A tyrosine on a helix of the target, a BolA family protein, sits where two loops of the starting nanobody meet. The site runs along this helix and onto a neighbouring strand.

Target sequence: MDPNDVEERIESELEDAEATVTHARDEHDDDHLAATVVSPAFEGLSLVQQHQQVYDALDDHMTTDIHALELSTYTPAEDED

Starting nanobody: EVQLVESGGGLVQPGGSLRLSCAASGFTFYSATMSWVRQAPGKGLEWIGRIDLFGRILYNPSLESLVTISRDNSKNTLYLQMNSLRAEDTATYYCARSNIIYFGPPDLDDFDVWGQGTTVTVSS

Backbone model:
């Protein structure tokens, strides 16, 4: 699953989400990705709960498409500052 | 400073049990993926298992019946319970950290912090 596919999946599942996904290792390594996700859905949630939202959005791809995800999550307010 | 310190190793008889501890400091323990890895004398690293920030555990299938991993986020401590120990379980046991969500076994090259290890010797 390439970075653009992961971005589209996250943005389709989370409220008004903006996802930026890149390769965490080698440009040819689609199994090790890094994602920055901004969504109002994260407001009031702990870090673990925010990461759980992203995990749940990608759940059906976990065993076949994605091995490892470095994840950063922000609310819209945190992202602008 | 970021540290992992293993403890609880020692000499144990075959068939015995032992619980190893890994004390973490200098980072947000509850959000990290934590792993146990071992190295028998003269052998390579063998991954034992990991527990992620959601509490999900994955074991090396060859060791799954012998080990239990747990974490206590209030004490910043990772545990490895080992039962029915055999001579081949003699090794140095390490804990290690990554800040990555894994959907399967971790890549050992991803660990950015390692403990110094605690040695377990299983002998009569």
């Amino acid at each position: 699953m390439d970075p653009n596919d992961v971005e589209e999946r996250i943005e389709s599942e989370l409220e008004d989400a903006e996802a930026t996904v890149t390769h965490a290792r080698d440009e040819h390594d689609d199994d090790h990705l890094a994602a920055t996700v901004v969504s109002p859905a994260f407001e009031g949630l702990s870090l673990v709960q925010q990461h759980q939202q992203v995990y749940d959005a990608l759940d059906d791809h976990m065993t076949t498409d994605i091995h490892a995800l470095e994840l950063s999550t922000y609310t819209p307010a945190e992202d602008e500052d | 400073e970021v540290q992992l310190v293993e403890s609880g190793g020692g000499l144990v008889q075959p068939g015995g049990s032992l619980r190893l501890s890994c004390a973490a400091s200098g980072f947000t323990f509850y959000s990290a993926t934590m792993s146990w890895v071992r190295q028998a004398p003269g052998k390579g690293l063998e991954w034992i298992g990991r527990i992620d920030l959601f509490g999900r555990i994955l074991y090396n299938p060859s060791l799954e019946s012998l080990v239990t991993i747990s974490r206590d986020n209030s004490k910043n401590t990772l545990y490895l319970q080992m039962n029915s120990l055999r001579a081949e379980d003699t090794a140095t046991y390490y804990c290690a950290r990554s800040n990555i969500i894994y959907f399967g076994p971790p890549d050992l090259d991803d660990f950015d912090v390692w403990g110094q290890g605690t040695t377990v010797t299983v002998s009569s």

All structures and binding effects here are computed, not measured, and may be mistaken. Numbering is sequential along each chain rather than by an antibody scheme. Each variant is made from the template, the best design so far.

## Variant 1: S31Y

Ser31 in the binder's CDR1 only grazes target Leu47. The predicted outcome of S31Y is a large gain in binding. Tyr31 lies against target Leu47 and Val48, probably covering a hydrophobic patch that serine is too small to shield. This variant becomes the template.

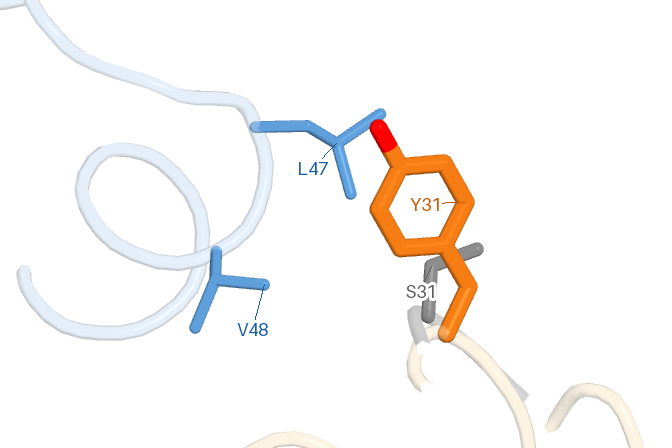
S31Y beside target Leu47 and Val48, with the old side chain gray, the new one orange and target residues blue. Here and below, any dashes link polar atoms that lie close in one sampled model; the text counts only contacts that most of the models share.

## Variant 2: F54W

Phe54 in CDR2 rests on target Val48, His51, Gln52 and Tyr55. F54W is a large loss for predicted binding. Tryptophan adds a hydrogen bond to Gln52 but leaves Val48, suggesting that the larger ring fits the helix less well.

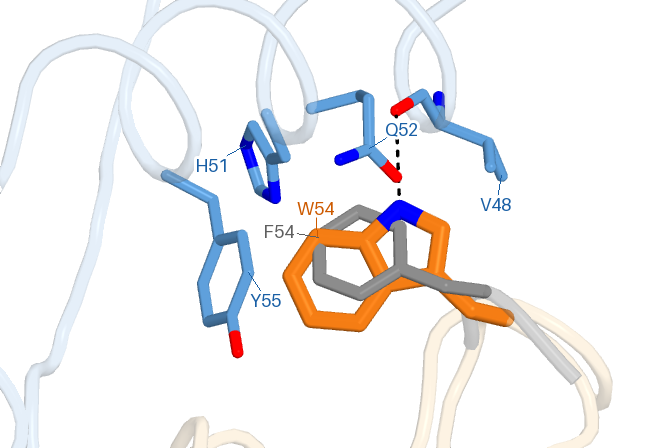
F54W with target Val48, His51, Gln52 and Tyr55.

## Variant 3: Y31N/Y102W

Binder Tyr31 covers target Leu47 and Val48, while Tyr102 in CDR3 touches target Ala68. In terms of modelled binding, Y31N/Y102W is a long step backward from the template. Trp102 reaches target His32 and His67 as well, but Asn31 keeps only Leu47. Uncovering Val48 may contribute, although neither edit is tested alone.

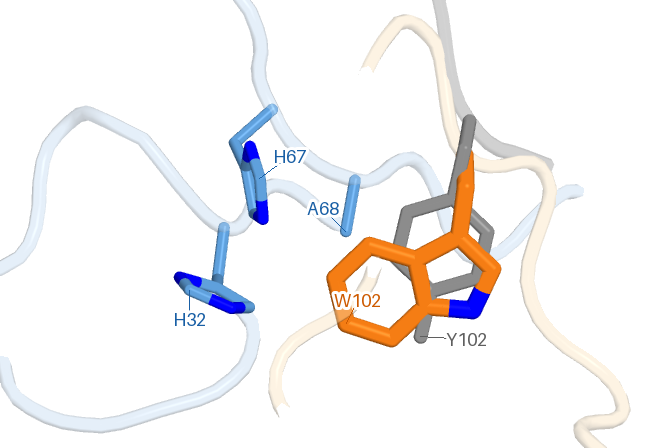
Y102W with target His32, His67 and Ala68.

## Variant 4: D110S

Asp110 in CDR3 forms a salt bridge with target Arg25 and a hydrogen bond with target His32. The D110S mutant looks like a major setback in the prediction. No reliable binding arrangement emerges, plausibly because serine lacks the charge that pairs with arginine.

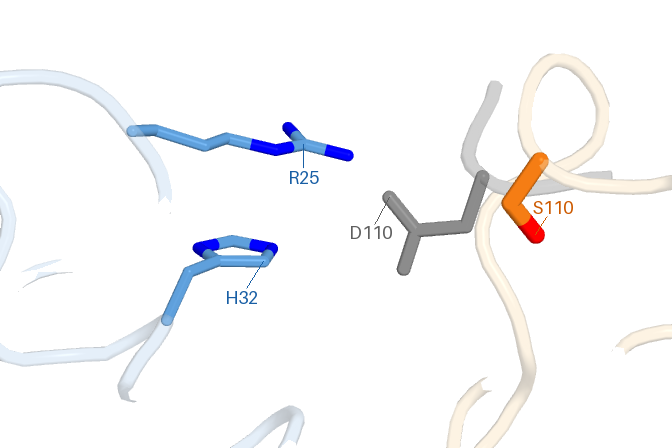
D110S with target Arg25 and His32.

## Variant 5: D110Q

Glutamine now replaces the same aspartate, the partner of target Arg25 and His32. The computed outcome of D110Q is a large loss of binding, and the nanobody's placement is again uncertain. Glutamine can form hydrogen bonds but is neutral, so polarity alone seems insufficient.

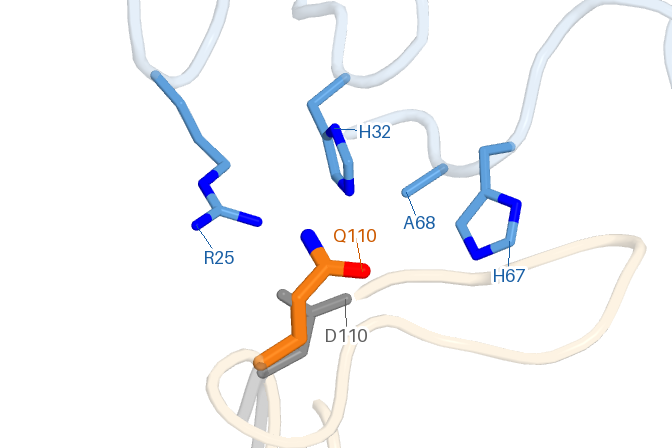
D110Q with target Arg25, His32, His67 and Ala68.

## Variant 6: R56Y/I100V

Arg56 in CDR2 touches target Tyr55 and forms a salt bridge with target Asp56; Ile100 in CDR3 lies along target Ala68, Leu69 and Glu70. R56Y/I100V is predicted to be roughly binding-neutral. Val100 keeps those strand contacts, while Tyr56 retains Tyr55 and hydrogen-bonds to target Gln52, perhaps offsetting the lost salt bridge. Neither edit is kept.

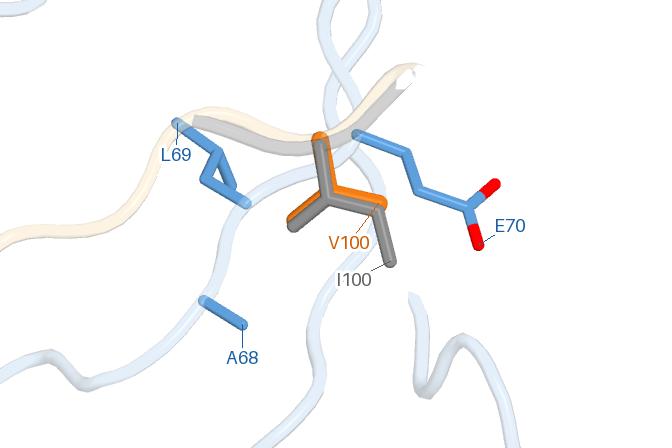
I100V with target Ala68, Leu69 and Glu70.

## Variant 7: Y31F/R56V

Binder Tyr31 contacts target Leu47 and Val48, and binder Arg56 contacts target Tyr55 and Asp56. In terms of expected binding, Y31F/R56V is an improvement over the template. Phe31 additionally reaches target His51, whereas Val56 makes no lasting contact. Better seating of the ring is a plausible cause, though this pair alone cannot assign credit. Both edits are carried forward.

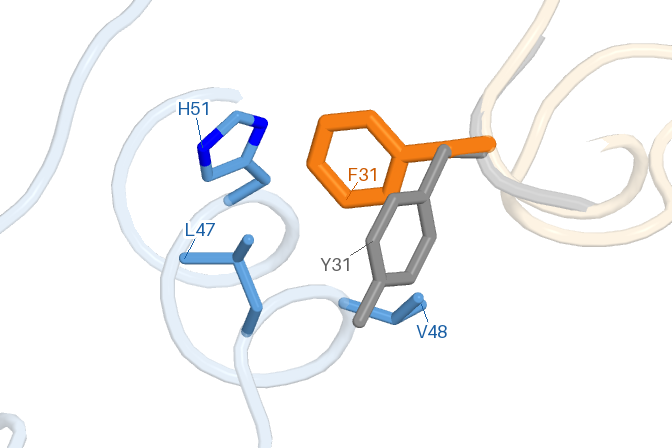
Y31F with target Leu47, Val48 and His51.

## Variant 8: I101L/D107T

In CDR3, Ile101 nestles against target His51, Tyr55 and Leu71 and bonds backbone to backbone with Leu69. Binder Asp107 hydrogen-bonds to target His32 and His67. The I101L/D107T mutant looks far worse in the prediction. The complex is too uncertain to interpret; altered branching, lost charge or both could be responsible.

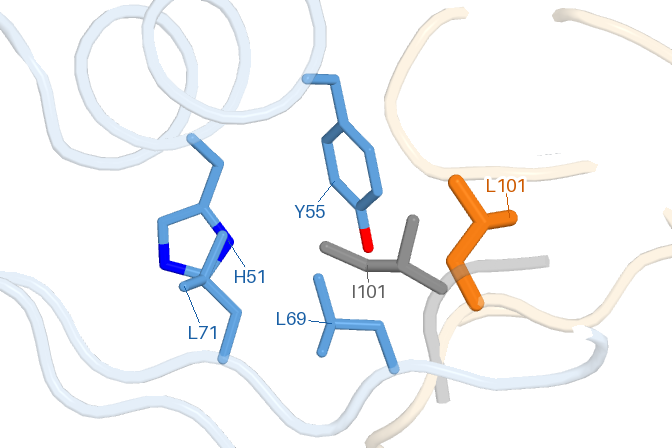
I101L with target His51, Tyr55, Leu69 and Leu71.

## Variant 9: F103Y

Phe103 in CDR3 sits among target Tyr55, Leu58, Asp59 and Ile66, with a backbone hydrogen bond to His67. The predicted outcome of F103Y is a large loss of binding. The ring keeps Tyr55 but shifts to target Met62 and Thr63, and the backbone bond disappears. The added hydroxyl probably suits this largely nonpolar pocket poorly.

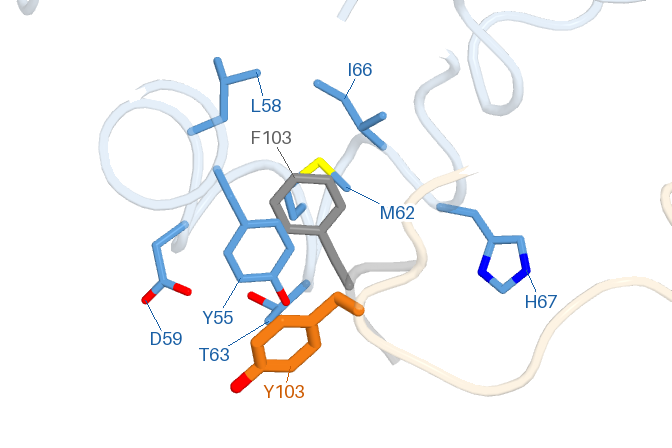
F103Y with target Tyr55, Leu58, Asp59, Met62, Thr63, Ile66 and His67.

## Variant 10: Y30S/I101F

Tyr30 in CDR1 touches target Val48, and binder Ile101 spans target His51, Tyr55, Leu69 and Leu71. Y30S/I101F is a heavy loss for computed binding, leaving no dependable model of the complex. Serine may expose Val48, or phenylalanine may crowd the space between helix and strand.

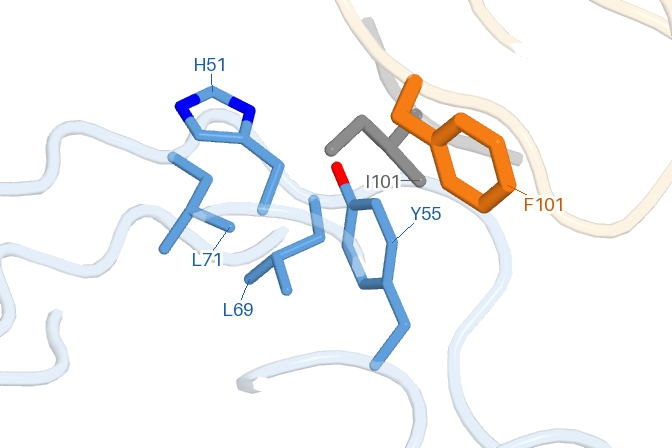
I101F with target His51, Tyr55, Leu69 and Leu71.

## Variant 11: F31Y

Binder Phe31, which touches target Leu47, Val48 and His51, returns to tyrosine while Val56 stays. In terms of predicted binding, F31Y falls far behind the template. Tyr31 loses His51, and binder Phe103 slips off target Leu58 and Asp59. This isolates the hydroxyl and suggests that Y31F drives the gain in variant 7.

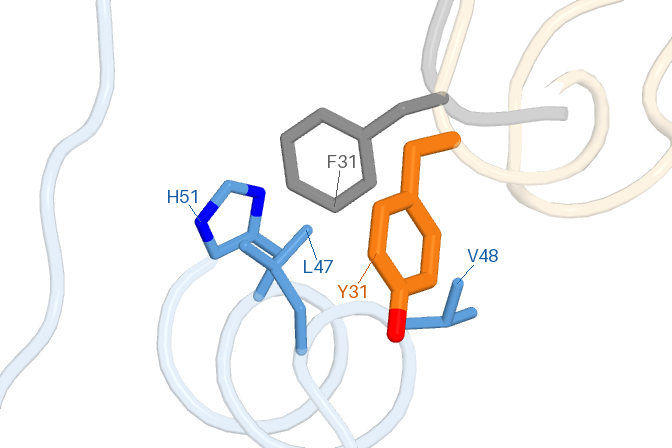
F31Y with target Leu47, Val48 and His51.

## Variant 12: V56M

Binder Val56 has no consistent partner on the target. The V56M mutant looks like an improvement in modelled binding. Met56 leans on target Tyr55, presumably because its longer, flexible side chain reaches a ring that valine cannot. The edit joins the template.

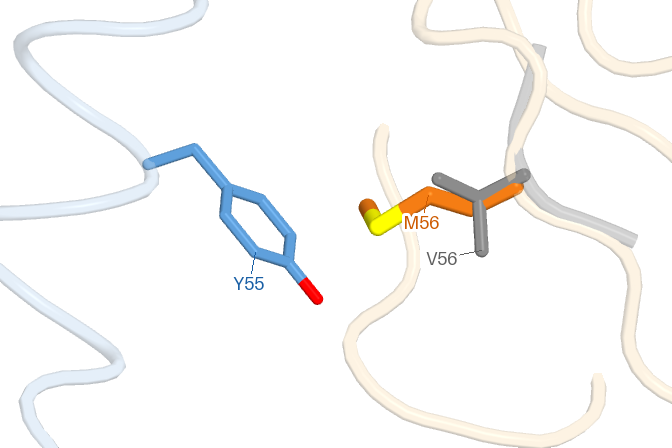
V56M with target Tyr55.

## Variant 13: Y102Q

Binder Tyr102 rests against target Ala68. The expected outcome of Y102Q is a large loss of binding. The nanobody cannot be placed with confidence, which hints that the ring supports the interface or CDR3's shape more than its modest contact implies.

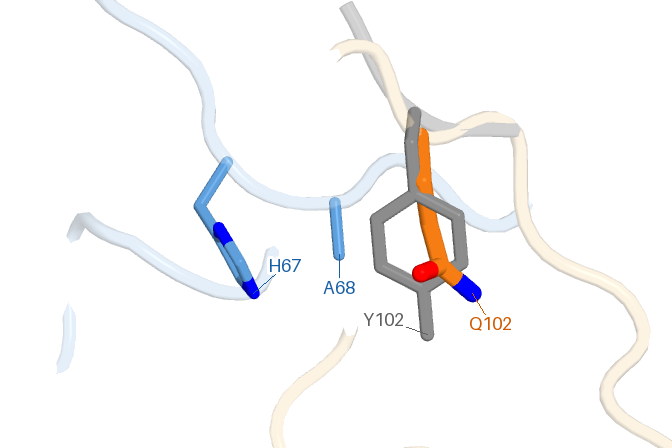
Y102Q with target His67 and Ala68.

## Variant 14: M56D/D110L

Binder Met56 touches target Tyr55, and binder Asp110 pairs with target Arg25 and His32. M56D/D110L is a severe loss for predicted binding, with no trustworthy arrangement of the chains. Removing the charge at 110 may suffice, as earlier, though the new aspartate might also repel the target's own Asp56.

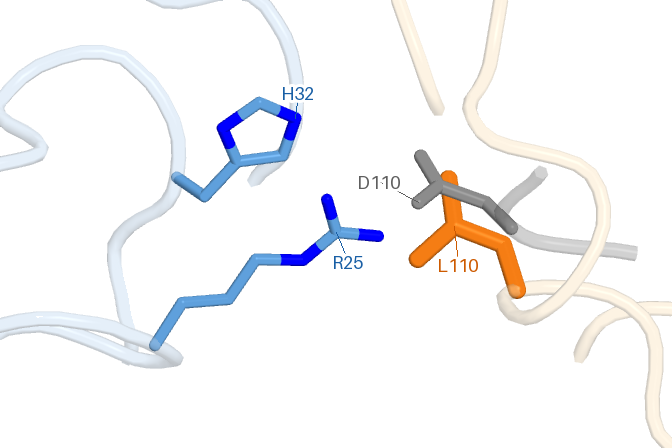
D110L with target Arg25 and His32.

## Variant 15: Y102H

Histidine replaces binder Tyr102, the neighbour of target Ala68. In terms of computed binding, Y102H is a large step backward. His102 only brushes target His67 and Ala68, and binder Met56 and Ile101 both lose target Tyr55. A smaller, more polar ring may let the interface shift.

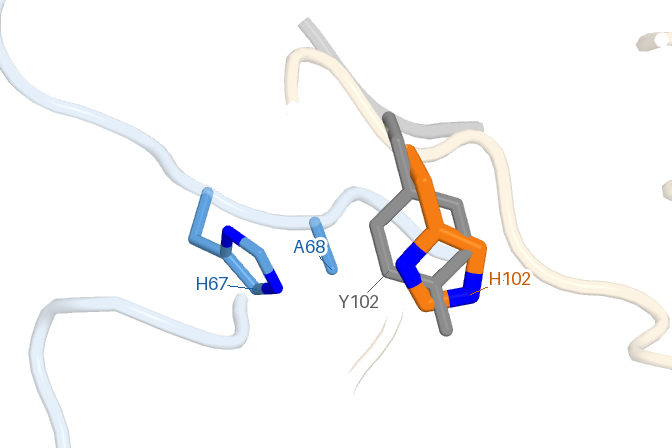
Y102H with target His67 and Ala68.

## Variant 16: F31Y/L58H

Binder Phe31 covers target Leu47, Val48 and His51, while the binder's Leu58, in CDR2, has no stable target contact. The F31Y/L58H mutant looks much worse in the prediction, and its placement is unresolved. F31Y is already harmful alone, so the effect of L58H remains unknown.

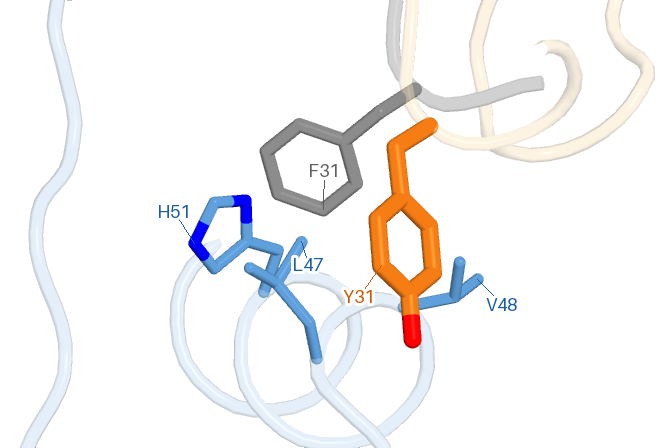
F31Y with target Leu47, Val48 and His51.

## What the target wants

The best design is variant 12, which carries S31F/R56M relative to the start and is predicted to bind far better than the starting nanobody.

Final nanobody: EVQLVESGGGLVQPGGSLRLSCAASGFTFYFATMSWVRQAPGKGLEWIGRIDLFGMILYNPSLESLVTISRDNSKNTLYLQMNSLRAEDTATYYCARSNIIYFGPPDLDDFDVWGQGTTVTVSS

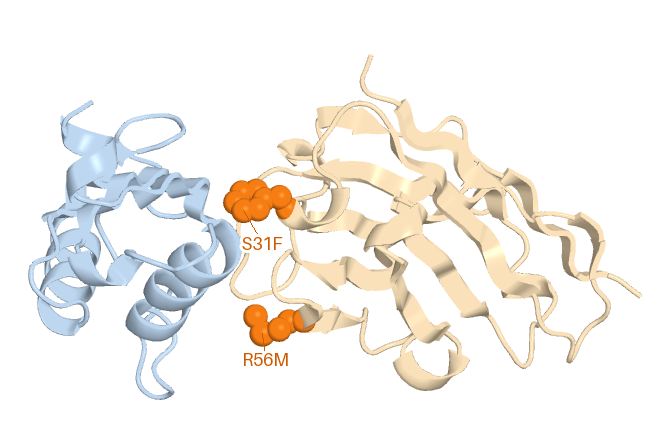
The final complex, with the target pale blue, the binder pale orange and side chains that differ from the start as orange spheres.

The predictions favor nonpolar cover along the target helix: binder Phe31 over Leu47, Val48 and His51, binder Phe54 beside it, and binder Met56 reaching Tyr55. Position 56 accepts several kinds of side chain, and valine appears tolerable at 100.

In CDR3, they favor keeping Ile101 and Phe103, whose side chains meet the helix while their backbones bond to target Leu69 and His67, together with tyrosine at 102 and a negative charge at 110 facing target Arg25. Binder Tyr30, Ile101 and Asp107 are changed only in pairs, so their individual importance is less certain.

The edits to avoid are a ring hydroxyl at 31 or 103, tryptophan at 54, smaller polar residues at 102 and neutral residues at 110.